The starting design was a nanobody (VHH) modelled against a DUF2267 domain-containing protein from Streptomyces, with its binding loops lying across a mostly helical surface. Every structure and outcome described here was predicted by computation, and none was measured.

Target sequence: MTYGTFLSEVRDRGNYPDRGEAVRVSEAVMTLLGARLQPASARHLASQLPERMAGTVTHDGRGATTWSEGEFVERVRQATGAENTGVARRHAEAVCQTICDQVSGGERNKLLSQLPSGYAPLFGHPELH

Starting nanobody: EVQLVESGGGVVQPGGSLRLSCAASGFTFAISNMSWVRQAPGKGPEWVSSINWLDGKTLYADSVKGRFTISRDNSKNTLYLQMNSLRPEDTALYYCARDKSSFEDDGLQYSSQGTLVTVSS

Predicted starting complex, target first:
Amino acid sequence: MTYGTFLSEVRDRGNYPDRGEAVRVSEAVMTLLGARLQPASARHLASQLPERMAGTVTHDGRGATTWSEGEFVERVRQATGAENTGVARRHAEAVCQTICDQVSGGERNKLLSQLPSGYAPLFGHPELH
Amino acid sequence: EVQLVESGGGVVQPGGSLRLSCAASGFTFAISNMSWVRQAPGKGPEWVSSINWLDGKTLYADSVKGRFTISRDNSKNTLYLQMNSLRPEDTALYYCARDKSSFEDDGLQYSSQGTLVTVSS
């Protein structure tokens, strides 16, 4: 999908009143998700995203962070200024689920296999493993 | 819209200290690399220091290493530059800048004004 279509999907999933909020939320969540992935995995994900978004996910060869889902959501809360972790989780869900609509089923499966199982609900999948 | 507002400049004697602040709004500060850039009278812009958003690693121009310290407070959306052992050569208009992210096409974002530091006896 295009950059504009991706943002429209995020806006719809998050019920955001304007495009600017969808942009800020997407930048925050994608930057944090990229930092949670190994550099090679982040590059593979980036290759299936709209070109303008690819650099937000990739990072320059530092190792992945080790954030649990809870730590990830707290960082989303801080980055987005969300009122609480519930709001931040919905931000993360809006973006992660849009990513799942964009990428191949194989890329989605690779993402979920690399992340702790607690991340699966952010991508719209049950936490069963 | 992106806004960057510097403060803390002033006139100081050689060897003195100043602390600059940069209040940021209109973008996600906590995931942005931030920099200080200065422009001396009649000169082009000179990069001074940068701080990485993820690990907090800092970089400095050789001319300021050991004298200047960049820091940030994400809870206040504020970037700082502690300037010690100031020299006349440090006289400049100081700007904070947000580094270009690949999500955005605009490149570095600078404040419109900066804060003036004058080091003179």
């Amino acid at each position: 999908m295009t950059y504009g279509t991706f943002l429209s999907e995020v806006r719809d999933r998050g019920n955001y009143p304007d495009r600017g909020e969808a942009v800020r939320v997407s930048e925050a969540v994608m930057t944090l998700l990229g930092a949670r992935l190994q550099p090679a995995s982040a590059r593979h994900l980036a290759s299936q995203l709209p070109e303008r978004m690819a650099g937000t996910v990739t990072h320059d060869g530092r190792g992945a962070t080790t954030w649990s889902e809870g730590e990830f959501v707290e960082r989303v809360r801080q980055a987005t200024g969300a009122e609480n972790t519930g709001v931040a989780r919905r931000h993360a869900e809006a973006v992660c689920q849009t990513i799942c609509d964009q990428v191949s089923g194989g890329e989605r499966n690779k993402l979920l296999s690399q992340l702790p199982s607690g991340y699966a609900p952010l991508f719209g999948h049950p936490e069963l493993h | 819209e992106v806004q960057l507002v510097e403060s803390g400049g002033g006139v100081v004697q050689p060897g003195g200290s100043l602390r600059l602040s940069c209040a940021a709004s209109g973008f996600t500060f906590a995931i942005s690399n931030m920099s200080w850039v200065r422009q001396a009278p009649g000169k082009g812009p000179e990069w001074v220091s940068s701080i990485n958003w993820l690990d907090g690693k800092t970089l400095y121009a050789d001319s300021v290493k050991g004298r200047f310290t960049i820091s940030r407070d994400n809870s206040k959306n504020t970037l700082y530059l502690q300037m010690n052992s100031l020299r006349p050569e440090d006289t400049a208009l100081y700007y904070c800048a947000r580094d270009k992210s690949s999500f955005e096409d605009d490149g570095l974002q600078y404040s419109s004004q900066g804060t003036l530091v004058t080091v003179s006896s």

Numbering runs sequentially along each chain, rather than following an antibody scheme. In the binder's first loop, CDR1, Thr28 rested on target Ala79, and Ile31 on target Ala28 and Thr31. In CDR2, Trp53 covered target Thr31, Leu32 and Ala35, while Leu54 met target Ala35, Thr65 and Trp67. Binder Asp55 formed a salt bridge with target Arg62, which also had the binder's like-charged Lys57 nearby. From CDR3, Phe103 nestled among target Tyr3, Ser26, Glu27, Met30, Met53 and Thr56.

## Design 1

With p.Ala30Leu/p.Ile31Val, the modelled interface improved, and this design became the current lead. Binder Ala30 had lacked a stable contact, whereas the longer leucine reached target Gln78 and Ala79. Val31 kept target Thr31 and exchanged Ala28 for Leu32. Elsewhere, binder Arg98 gained a salt bridge to target Glu27, and binder Leu54 left target Thr65. Added nonpolar contact plausibly helped, though neither substitution was tested alone.

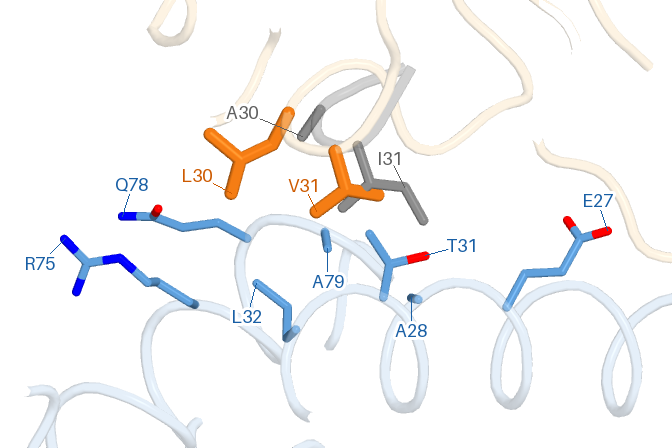
Substitutions p.Ala30Leu/p.Ile31Val, with old side chains gray, new ones orange, and target residues including Thr31, Leu32, Gln78 and Ala79 blue. The close-ups each come from a single predicted structure, whose polar contacts are dashed; a bond that most other predictions lack is treated as absent in the text.

## Design 2

The pair p.Thr28Asn/p.Trp53Leu was far inferior by the score. Binder Thr28 had only grazed the target, but Trp53 had covered target Thr31, Leu32 and Ala35. The variant could not be placed reliably, so the loss of that broad aromatic surface is only a suspected cause.

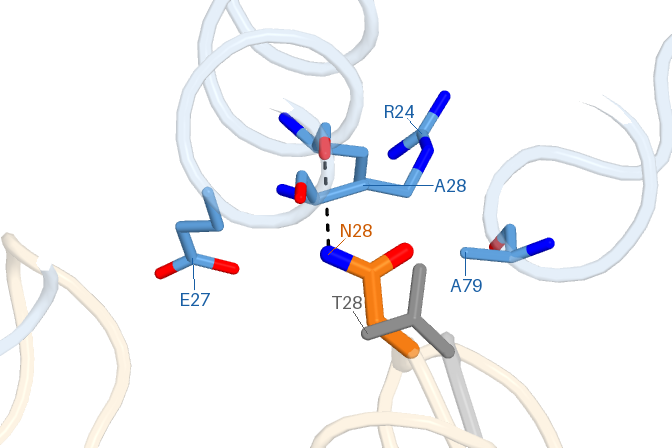
Substitution p.Thr28Asn with target Arg24, Ala28 and Ala79.

## Design 3

After p.Leu54Asp/p.Glu104Tyr, the modelled interface deteriorated. Binder Leu54 had lain against target Ala35 and Trp67, a nonpolar setting ill suited to aspartate. Binder Glu104 had hydrogen-bonded to target Tyr3 and formed a salt bridge with target Arg19, which neutral tyrosine cannot do. Either change could have hurt, and the new pose was too uncertain to tell.

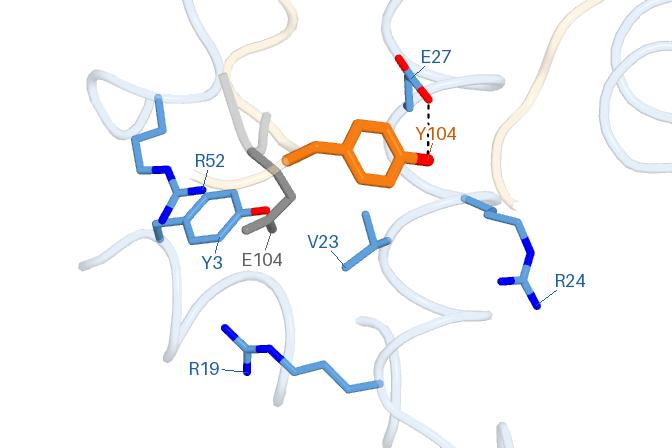
Substitution p.Glu104Tyr with target Tyr3, Arg19 and Arg52.

## Design 4

Introducing p.Thr28Glu/p.Ser101Glu gave a design much inferior to the current lead. Binder Thr28 had been marginal and Ser101 had no consistent partner, so lost contacts do not explain the result. No dependable pose emerged, although added negative charge near target Glu27 may have been unfavorable.

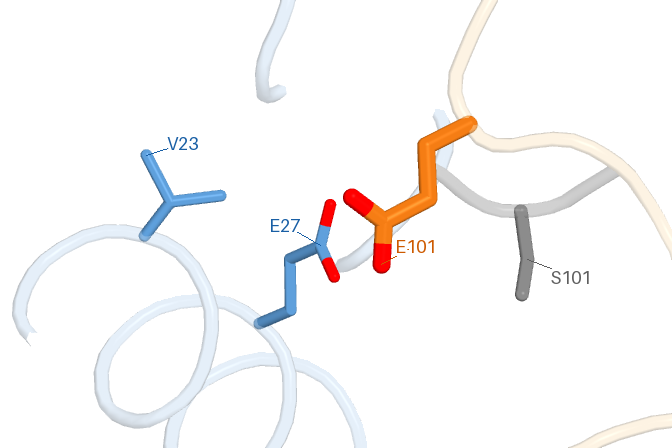
Substitution p.Ser101Glu, laid onto the earlier design's pose, with target Val23 and Glu27.

## Design 5

The modelled interface deteriorated sharply with p.Leu30Lys/p.Ser101Asp, and the binder's placement became uncertain. Lysine put a charge where Leu30 had touched target Gln78 and Ala79, while position 101 again became acidic. Their effects could not be separated.

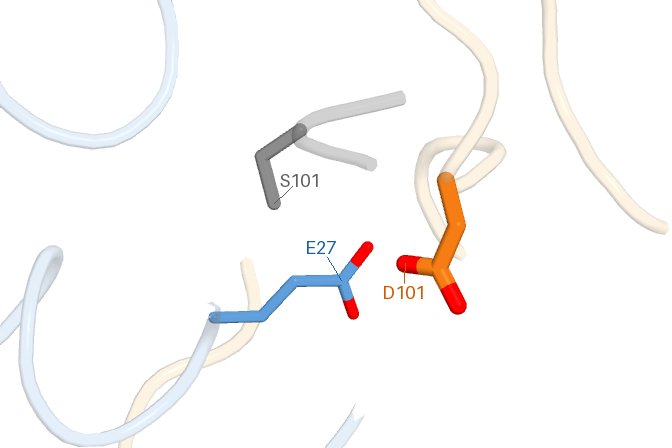
Substitution p.Ser101Asp, laid onto the earlier design's pose, with target Glu27.

## Design 6

By the score, p.Val31Glu/p.Phe103Trp was far inferior. Binder Val31 had fitted against target Thr31 and Leu32, and Phe103 had combined its ring contacts with backbone hydrogen bonds to target Glu27 and Arg52. A charge at the first site or a larger ring at the second may have been hard to accommodate, but there was no trustworthy pose to check.

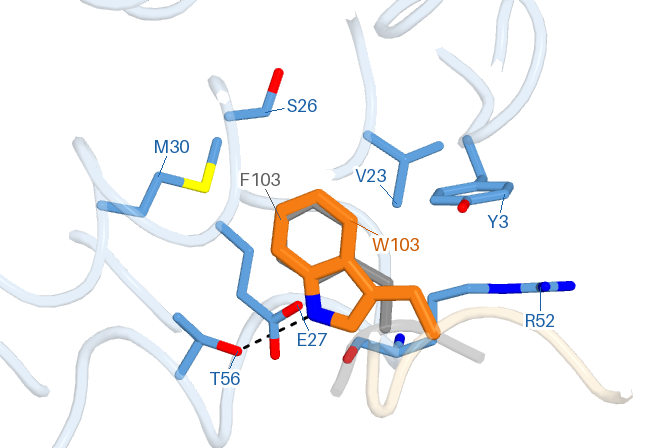
Substitution p.Phe103Trp with target Tyr3, Glu27, Met30 and Thr56.

## Design 7

On its own, p.Thr28Phe was inferior to the current lead. Threonine had merely brushed target Arg24, Ala28 and Ala79, whereas phenylalanine pressed against them and reached Thr80. More contact did not mean a better prediction, and the contacts alone do not show why.

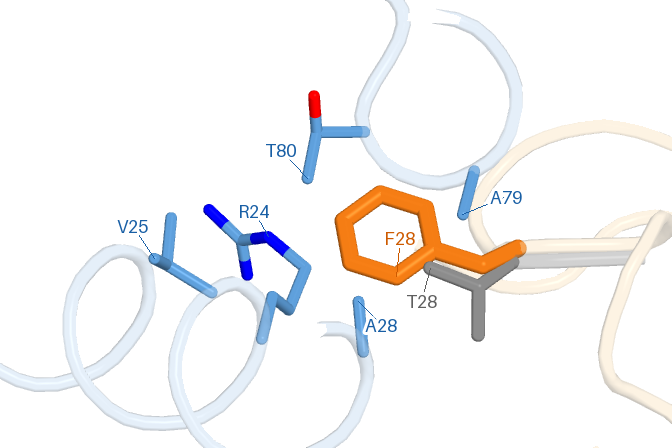
Substitution p.Thr28Phe with target Arg24, Ala28, Ala79 and Thr80.

## Design 8

The combination p.Leu30Tyr/p.Lys57Ser was superior by the score and became the current lead. Tyr30 retained target Gln78 and Ala79 while also lying against Arg75 and hydrogen-bonding to it. A ring bearing a hydroxyl suits such a partly polar patch. Binder Ser57 hydrogen-bonded to target Arg62, where lysine had made no lasting contact, and binder Thr28 settled against target Arg24. Removing a positive charge near Arg62 may also have helped.

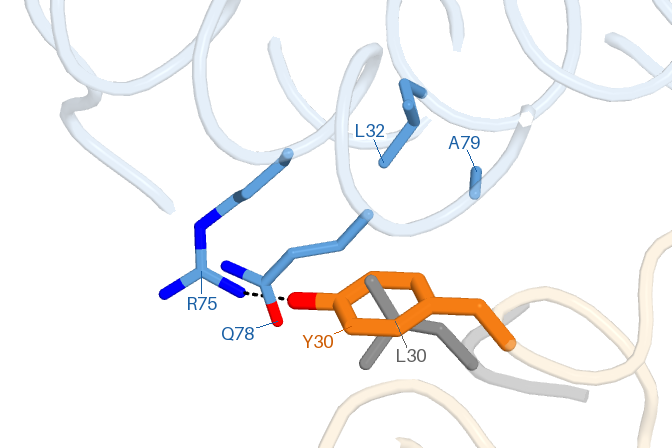
Substitution p.Leu30Tyr with target Arg75, Gln78 and Ala79.

## Design 9

With p.Val31Trp/p.Ser101Thr, the modelled interface deteriorated greatly. Trp31 touched target Glu27, Ala28 and Thr31 but gave up Leu32. Thr101 met target Gly55 and Thr56, without serine's backbone hydrogen bond to Thr56. Binder Thr28 also lost target Arg24, and binder Tyr30 lost target Gln78 and Ala79, suggesting that the bulky tryptophan displaced CDR1.

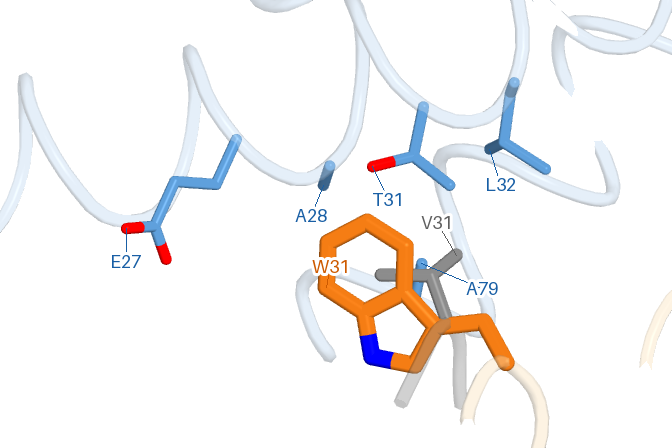
Substitution p.Val31Trp with target Glu27, Ala28, Thr31 and Leu32.

## Design 10

The substitution p.Ser102Thr left the score essentially unchanged and was not kept. Serine's hydrogen bond to target Glu27 gave way to threonine packing against the same residue, apparently an even trade.

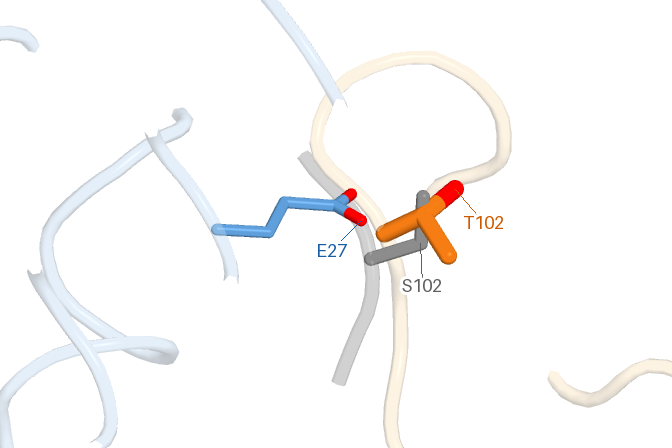
Substitution p.Ser102Thr with target Glu27.

## Design 11

The design carrying p.Tyr30Gly was inferior by the score. Glycine kept neither the hydrogen bond to target Arg75 nor the packing along target Arg75, Gln78 and Ala79. This isolated change supports a contribution from the tyrosine side chain, though glycine may also have loosened the loop.

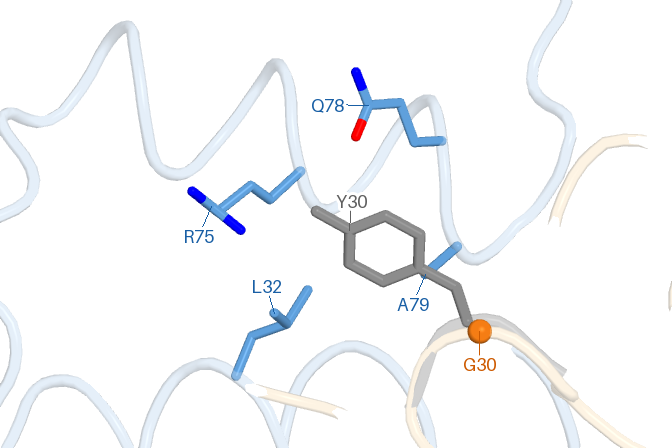
Substitution p.Tyr30Gly with target Arg75, Gln78 and Ala79.

## Design 12

Under p.Tyr30Gly/p.Asp105Glu, the modelled interface deteriorated. The tyrosine's contacts vanished again, and neither acid at binder position 105 engaged the target steadily. Hydrogen bonds from binder Ser102 to target Glu27 and from binder Glu104 to target Tyr3 were lost too.

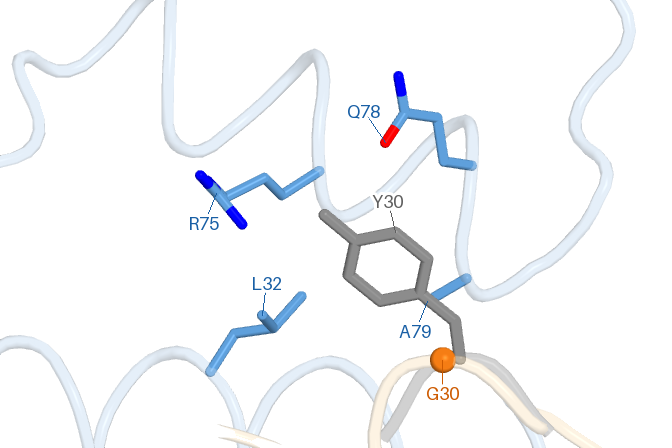
Substitution p.Tyr30Gly with target Leu32, Arg75, Gln78 and Ala79.

## Design 13

The single substitution p.Thr28Pro improved the modelled interface and was carried into the current lead. Threonine had touched target Arg24 and Ala28; proline kept only Ala28, while binder Trp53 gained target Trp67. Proline restricts the backbone and may have favored a useful CDR1 shape, an inference the contacts cannot confirm.

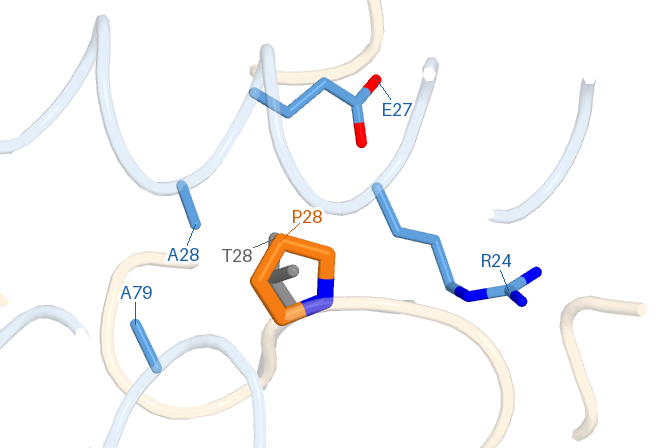
Substitution p.Thr28Pro with target Arg24 and Ala28.

## Design 14

Next, p.Pro28Phe/p.Ser57Lys proved far inferior by the score. Phe28 spread beyond target Ala28 to Arg24, Val25, Ala79 and Thr80. Binder Tyr30 gained a hydrogen bond to target Gln78, but binder Trp53 lost target Trp67. Ser57 had by then only skimmed target Arg62, and lysine returned a potentially repulsive charge beside it.

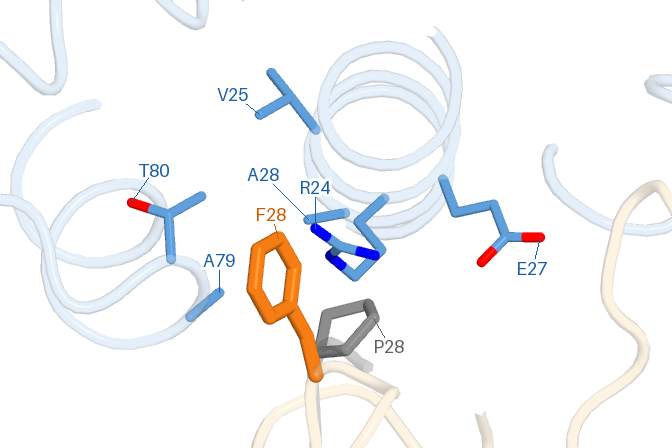
Substitution p.Pro28Phe with target Arg24, Val25, Ala28, Ala79 and Thr80.

## Design 15

The substitutions p.Asp55Glu/p.Phe103Tyr caused a large deterioration in the modelled interface. The longer Glu55 lost the salt bridge to target Arg62, and binder Asn52 also lost touch with that arginine. Tyr103 hydrogen-bonded to the backbone of target Val23 but left target Ser26, Met30 and Thr56, perhaps because its hydroxyl needed a polar partner. New contacts from binder Pro28 to target Glu27 and binder Ser102 to target Gly55 did not compensate.

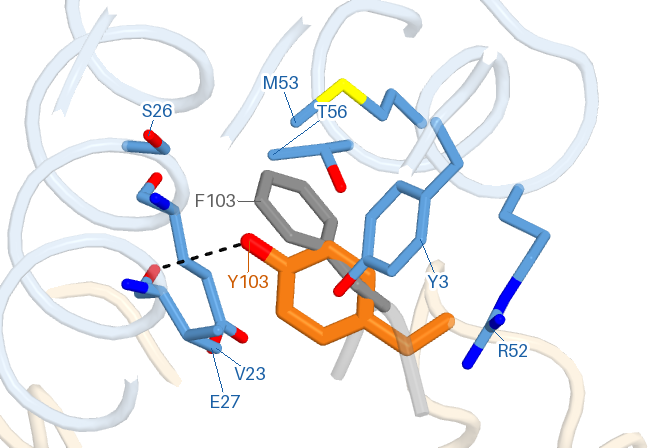
Substitution p.Phe103Tyr with target Tyr3, Val23, Glu27 and Met53.

## Design 16

Tested alone, p.Pro28Phe was far inferior to the current lead. The ring again spread over target Arg24, Val25, Ala28, Ala79 and Thr80, with binder Tyr30 bonding to target Gln78 and binder Trp53 losing target Trp67. The large drop in design 14 therefore did not require Lys57. Added bulk, lost proline rigidity or both may have been responsible.

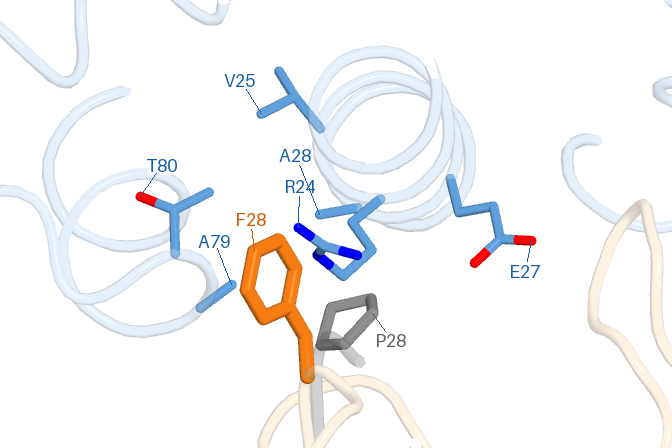
Substitution p.Pro28Phe with target Arg24, Val25, Ala79 and Thr80.

## Design 17

With p.Tyr30Gln/p.Phe103Arg, the design was inferior by the score. Gln30 hydrogen-bonded to target Gln78 but lacked tyrosine's contacts with Arg75 and Ala79. Arg103 found no stable partner, consistent with a charge being unsuited to the site lined by target Met30 and Met53. Binder Trp53 also lost target Trp67, and binder Glu104 its hydrogen bond to target Tyr3.

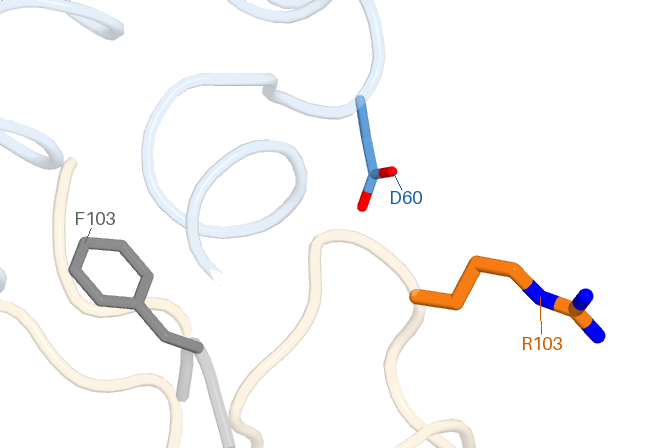
Substitution p.Phe103Arg, with the old binder laid onto the new pose and target Asp60 drawn.

## The final design

Design 13 was the best overall, carrying p.Thr28Pro/p.Ala30Tyr/p.Ile31Val/p.Lys57Ser. It was far superior to the start by the score, and its interface was predicted with moderate confidence.

Final nanobody: EVQLVESGGGVVQPGGSLRLSCAASGFPFYVSNMSWVRQAPGKGPEWVSSINWLDGSTLYADSVKGRFTISRDNSKNTLYLQMNSLRPEDTALYYCARDKSSFEDDGLQYSSQGTLVTVSS

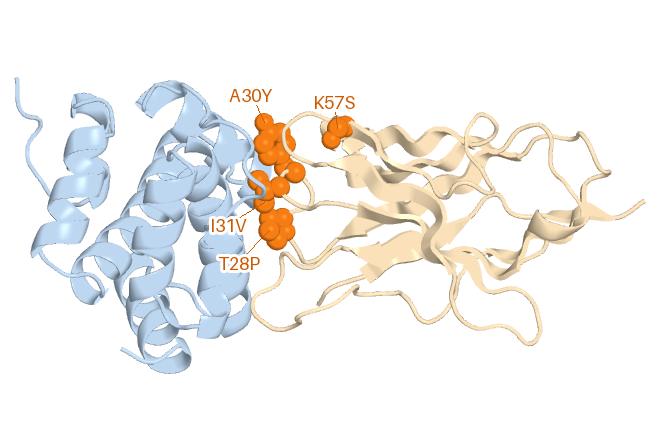
The whole final complex, with the target pale blue, the binder pale orange and side chains that differ from the start as orange spheres.

The predictions favored a binder with a nonpolar core: Phe103 against target Met30 and Met53, compact Val31 and broad Trp53 on target Thr31 and Leu32, and Leu54 beside target Trp67. Complementary charges surrounded it, pairing binder Asp55 with target Arg62, binder Arg98 with target Glu27, and binder Glu104 with target Arg19 and Arg52. These preferences rest on contacts and paired substitutions.

Single substitutions gave firmer support to proline at binder position 28 and to tyrosine at 30, facing target Arg75. Small, neutral serine appeared suitable at 57. The predictions disfavored phenylalanine at 28, despite its extra contacts, and glycine at 30. With less certainty, they also argued against bulk or charge at 31, a smaller residue at 53, acids at 54 or 101, and replacing Asp55, Phe103 or Glu104.